Side-chain changes in a minibinder against methionine aminopeptidase

The chemical problem at this site was its mixed surface: greasy side chains on exposed strands lay close to charged ones, beside a loop containing proline and glycine. Covering nonpolar groups there risks taking water away from charges. The target was methionine aminopeptidase from Cellulosimicrobium cellulans, possibly just one domain of it, and the binder was a helical protein of 94 residues.

Target sequence: MYGPGMDWKQTTASEWTAVESGVLFTIRTRSDGYSLTREAPGERLHETGVHKSVEEAQKAADRWVVSGDS

Starting binder: MSFAEEIREIARLVARPDLSKRELRRLLRRARRVLRRMNRASGAEFRRARREALAEGYSPAESSDIAGGKNHTNFIVMFALIRELEERAARAPD

Structure prediction before any mutation:
């Protein structure tokens, strides 16, 4: 919304969420990094990647919204 | 039409950048009406989604997690759409 990228909220110590274009993006802390998933209502949840930082996961989500590529 | 389908349709409409203040207000009223229906139906929707997961072969515990997750996603997305509509409607020229 304001500025480049989505409006992320940290919902717990280990979870961040954003909604864009009716899609819920979730970042969760894991032992191997930060998982990024996306899910639209009524559709399959997809893991789009595991990233080294929250910022990298957020950038990956932004790229998904712009391009729609995996 | 299922709640998921109604939410996706609202999301498609919200994605339009050319909505007038009046159109934003109409869509906001529609979204709020859907949310009220979702709140009233949340128990029934959970039970329906759980039955579907069980029918697909998931365990009872897995089925409850799936159903809860789907319901949670529906509410989170709808809350976000309503907030966006409120903010845009407040900013739109009369």

All structures here, and all gains, losses and ties, were computed rather than measured. Each mutant was made from the running best and compared with it, beginning with the starting binder.

1. Ile7Tyr + Arg8Tyr + Ala11Tyr was strongly disfavored by the calculation. In the binder's first helix, Ile7 had rested on target Pro41, while Arg8 hydrogen-bonded to that proline's backbone and paired with target Glu43. The mutant could not be placed reliably. Three large rings may have crowded this spot, where even Ala11 grazed target Ser21 and Gly22.

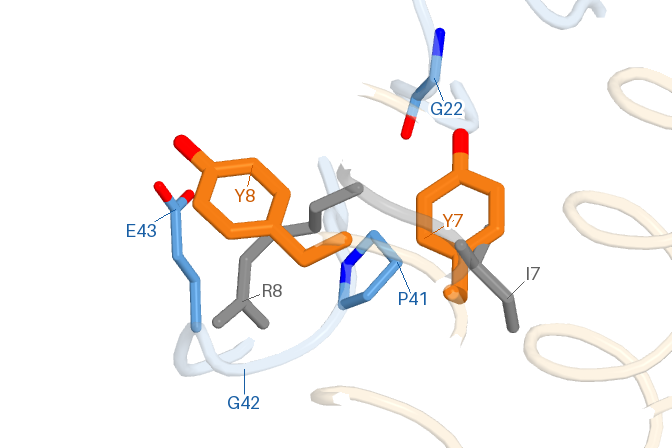
Arg8Tyr and Ile7Tyr near target Gly22, Pro41, Gly42 and Glu43, with old side chains gray, new ones orange and target residues blue. Throughout, dashed lines are the polar contacts of just the one model drawn; the text goes by what most predictions agree on, which may be fewer bonds.

2. With Ala11Gly + Lys70Leu + Arg83Val + Glu87Asp, computed binding went down sharply. No dependable binding geometry emerged. Arg83, in the third helix, had formed a salt bridge with target Asp7, which valine cannot make, whereas the other three positions had made little contact. The loss could not be assigned to one change.

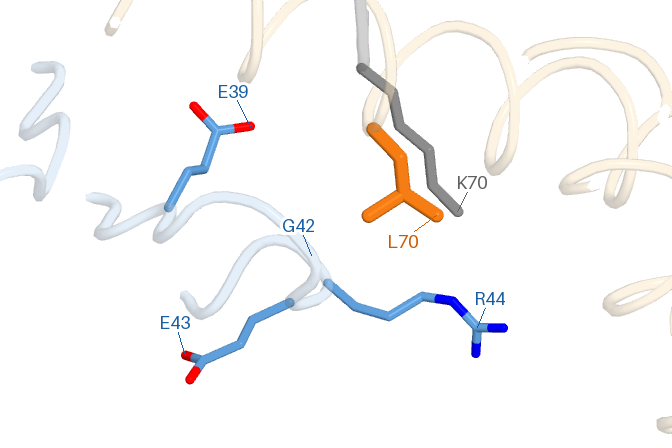
Lys70Leu beside target Glu39, Gly42, Glu43 and Arg44.

3. Ile7Arg + Arg8Lys + Lys70Arg + Glu87Lys underperformed badly in silico. Its position on the target was uncertain. Arginine put a charge where Ile7 had covered target Pro41, plausibly a poor match for that nonpolar ring, and the shorter lysine may not have reproduced Arg8's polar contacts.

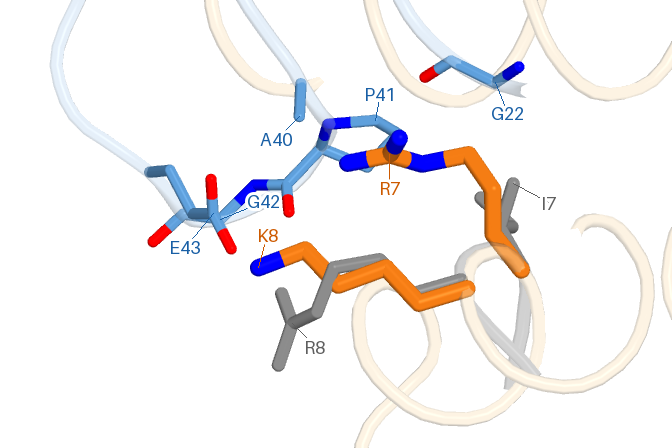
Arg8Lys and Ile7Arg, laid onto the earlier design's pose, near target Gly22, Pro41 and Glu43.

4. The predicted effect of Lys70Glu + Asn74His + Ile76Leu was negative. His74 lay against target Pro41, which asparagine had only brushed. Leu76 kept the contact with target Leu24, and position 70 still skimmed target Glu39, now with a like charge. That pairing, or the loss elsewhere of Arg8's salt bridge to target Glu43, may have outweighed the added packing.

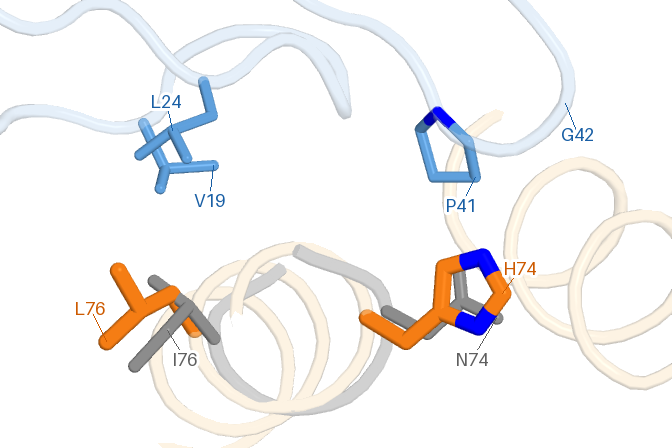
Ile76Leu and Asn74His with target Val19, Leu24, Pro41 and Gly42.

5. Computed binding fell steeply for Arg8Asp + Asn74Asp + Glu87Gln + Arg91Val. The model gave no trustworthy complex. Both aspartates were introduced near the target loop carrying Glu43, formerly Arg8's salt-bridge partner, so repulsion was a reasonable suspect. Binder residues 87 and 91 had made no lasting contact.

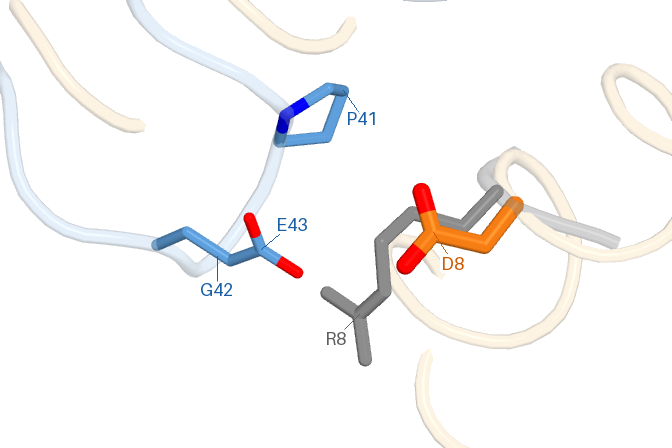
Arg8Asp, laid onto the earlier design's pose, beside target Pro41, Gly42 and Glu43.

6. Ala4Glu + Val77Ile + Glu87Asp was heavily disfavored by the calculation. Again the docking was unresolved. Ala4 had touched target Pro41, and Val77 had nestled among target Val19, Gly22 and Pro41. A charge at the first position or an extra carbon at the second could have spoiled a close fit.

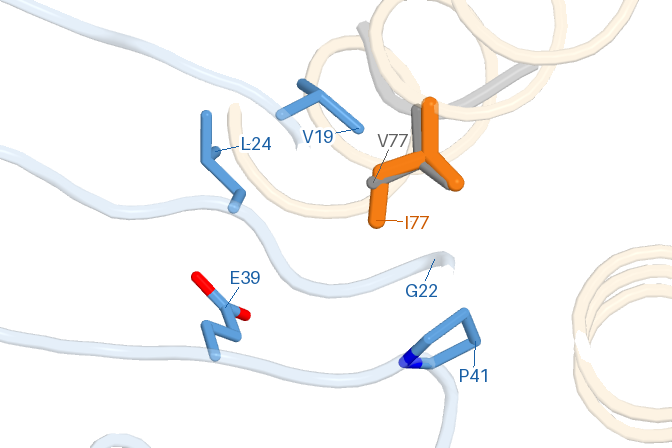
Val77Ile among target Val19, Gly22, Leu24, Glu39 and Pro41.

7. Arg8Phe + Lys70Ile + Ile76Arg outperformed the start by a wide margin in silico and became the running best. Phe8 traded arginine's polar contacts for packing against target Gly22 and Pro41, and Ile70 settled onto target Gly42 and Glu43. Arg76 retained isoleucine's contact with target Leu24 while adding a hydrogen bond to Thr26 and a salt bridge to Glu39, despite the nearby positive Arg28. Arginine's hydrocarbon stem and charged tip seemed well suited to this mixed patch.

The binder also shifted. Ile66 reached target Arg44, Val77 left target Val19, and Thr73 exchanged target Leu24 and its hydrogen bond to Glu39 for Ala40 and the Glu43 backbone. The three changes shared the credit.

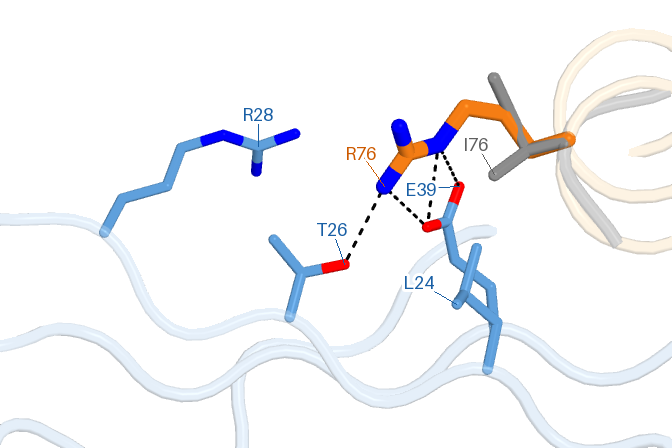
Ile76Arg, with the old binder laid onto the new pose, near target Leu24, Thr26, Arg28 and Glu39.

8. Phe8Tyr + Asp65Trp + Gly69Tyr + Glu87Asp had a large negative predicted effect. Tyr8 preserved phenylalanine's contacts, Asp87 still paired with target Lys9, and Trp65 found no steady partner. Tyr69 leaned on target Arg44 and His46, but Ile70 and Thr73 lost their hold on target Glu43. The bulk at 69 may have disturbed the fit along that loop.

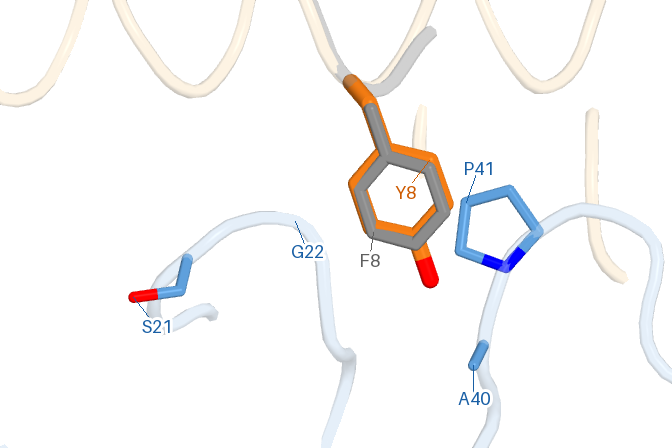
Phe8Tyr beside target Ser21, Gly22, Ala40 and Pro41.

9. Ser2Thr + Glu23Gln + Glu84Gln left computed binding essentially level, and the running best stayed. Binder positions 2 and 23 were out of contact before and after. Gln84 only grazed target Val19, and gave up both glutamate's salt bridge to target Lys9 and its unfavorable proximity to target Asp7. Those effects may have cancelled.

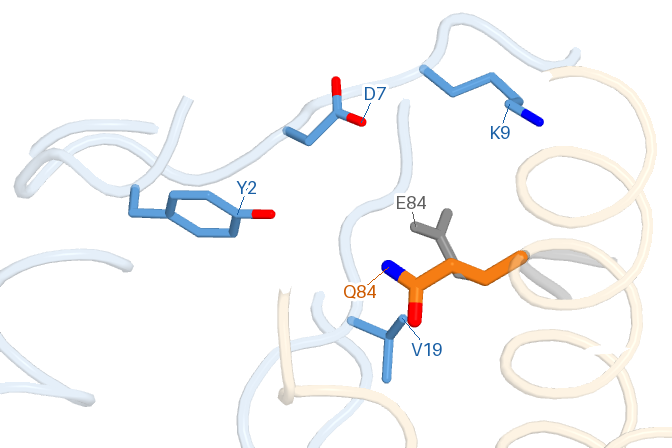
Glu84Gln near target Tyr2, Asp7, Lys9 and Val19.

10. Ile70Val + Arg76Leu + Glu87Gln fell far short of the running best in silico. No reliable arrangement was found. Leucine could not supply Arg76's bonds to target Thr26 and Glu39, glutamine removed the charge that paired with target Lys9, and valine offered less surface to the target loop. Any of these could have contributed.

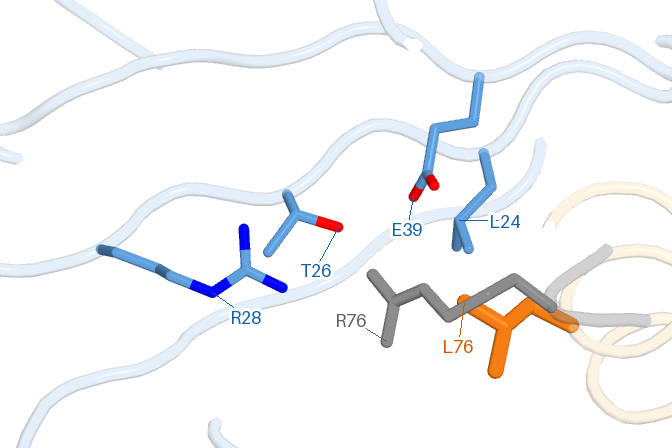
Arg76Leu facing target Leu24, Thr26, Arg28 and Glu39.

11. The calculation disfavored Ala11Gly + Ile66Gln + Ile70Thr + Arg91Gln. Gln66 still lay along target Arg44, and little altered at binder positions 11 and 91. Thr70 kept target Gly42 but no longer covered Glu43. Making positions 66 and 70 more polar probably weakened the modelled packing on this loop.

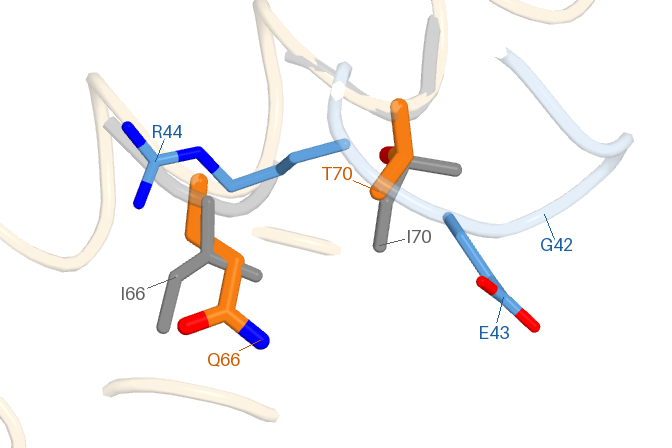
Ile70Thr and Ile66Gln against target Gly42, Glu43 and Arg44.

12. For Ala11Gly + Asn74Asp + Arg76Glu, the predicted effect was strongly negative. The binder had no well-defined placement. Glu76 reversed the charge that had paired with target Glu39. Asn74 had hydrogen-bonded to the target Gly42 backbone, and aspartate lacks its amide donor, so either change might have been costly.

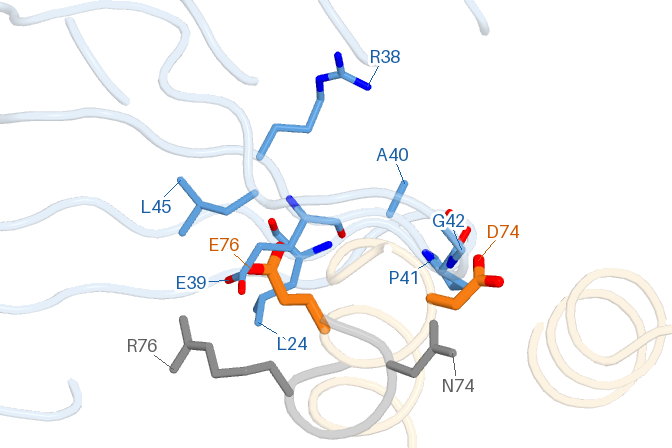
Arg76Glu and Asn74Asp, laid onto the earlier design's pose, near target Leu24, Glu39, Pro41 and Gly42.

13. Computed binding went far down with Phe8Arg + Ser42Pro + Arg76Ile. Two starting residues returned: Arg8 regained the target Pro41 backbone but left Gly22, and Ile76 touched only target Leu24. The binder shifted, and Thr73 resumed its original contacts. Ile70 alone was apparently not enough to hold the newer geometry, although binder Pro42, away from the interface, could also have strained the second helix.

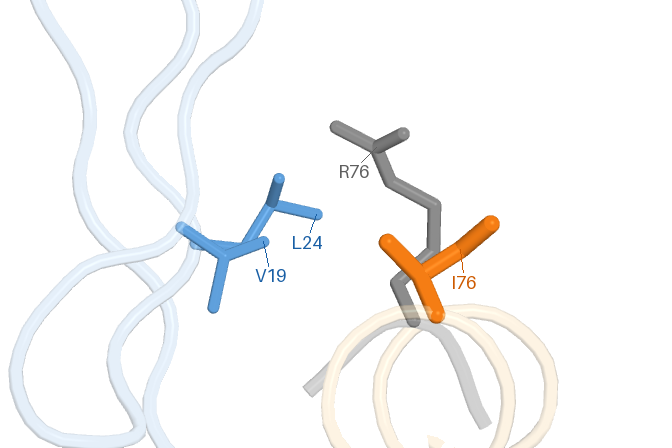
Arg76Ile, with the old binder laid onto the new pose, near target Val19 and Leu24.

14. Glu9Arg + Ala11Gly + Arg83Ala + Glu84Gln was favored by the calculation and became the running best. Gln84 now rested against target Val19, free of the repulsion from target Asp7. Ala83 lightly touched target Lys9, where arginine had made no steady contact. Binder Arg9 stayed off the target, and Gly11 remained marginal. Since Glu84Gln had been part of a tie in mutant 9, the gain probably depended on the accompanying changes, though the contacts did not show how.

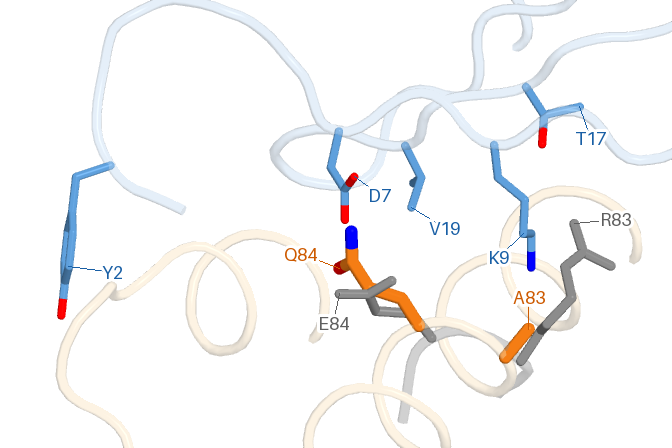
Glu84Gln and Arg83Ala near target Asp7, Lys9, Thr17 and Val19.

15. The predicted effect of Phe8Tyr + Gly69Glu + Leu81Met + Glu87Asp was about neutral, so it was not carried forward. Tyr8 kept target Pro41 and exchanged Gly22 for Val23. Glu69 gained a salt bridge to target Arg44 and a hydrogen bond to the Leu45 backbone. Perhaps offsetting this, Met81 covered target Val19 less well than leucine had, and Asp87 lost target Lys9.

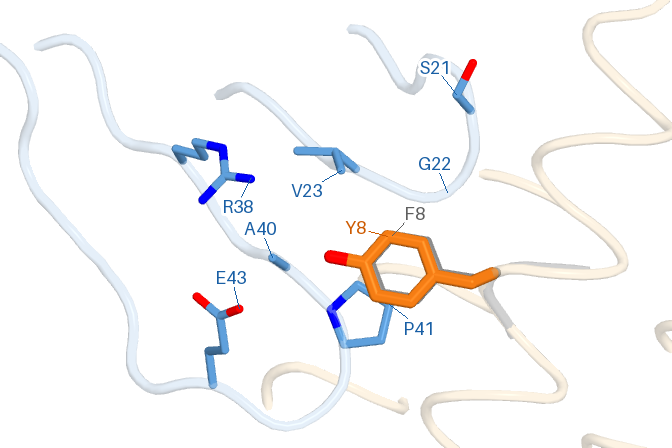
Phe8Tyr near target Gly22, Val23, Pro41 and Glu43.

16. Phe8Lys + Glu62Ser + His72Asn + Ala83Glu performed much like the running best in silico and was not kept. Lys8 still lay on target Pro41, presumably through its hydrocarbon stem, but lost Gly22. Ser62 dropped a salt bridge to target Arg44 while Glu83 added one to target Lys9, possibly an even trade. Position 72 stayed peripheral.

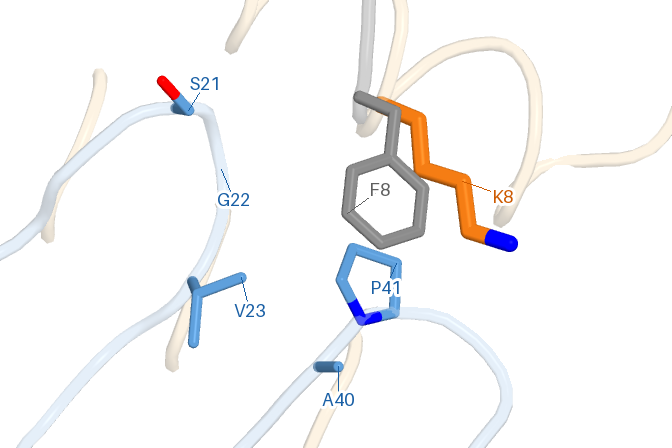
Phe8Lys beside target Ser21, Gly22, Val23, Ala40 and Pro41.

The overall best was mutant 14, which had a confidently modelled interface and far better predicted binding than the start. It carried Arg8Phe + Glu9Arg + Ala11Gly + Lys70Ile + Ile76Arg + Arg83Ala + Glu84Gln.

Final binder: MSFAEEIFRIGRLVARPDLSKRELRRLLRRARRVLRRMNRASGAEFRRARREALAEGYSPAESSDIAGGINHTNFRVMFALIAQLEERAARAPD

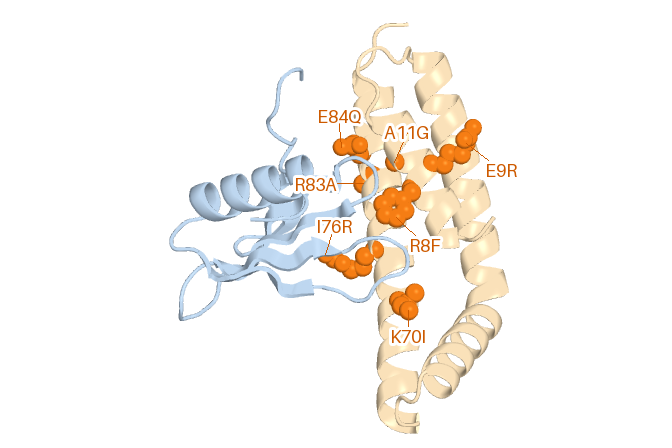
The final complex, with the target pale blue, the binder pale orange and side chains differing from the start as orange spheres.

For this target, the predictions favored nonpolar cover over its Pro41 from binder Ala4, Ile7, Phe8 and Val77, although tyrosine and lysine at 8 both appeared in ties. Along the rest of that target loop, Gly42 to Arg44, they favored isoleucines at binder positions 66 and 70, with Thr73 and Asn74 bonding to the backbone. Position 76 was best served by arginine, spanning target Leu24, Thr26 and Glu39; every mutant that removed it fared far worse, though always with other changes. Binder Ala80, Leu81 and Gln84 covered target Val19, while Glu62 and Glu87 paired with target Arg44 and Lys9 at the edges.

The predictions argued against acids at binder positions 4, 8, 74 and 76, charge at 7, and extra bulk at 7, 11 or 77. They also cautioned against a large ring at 69 and a smaller or polar residue at 70. Each warning came from combined changes and remained an inference.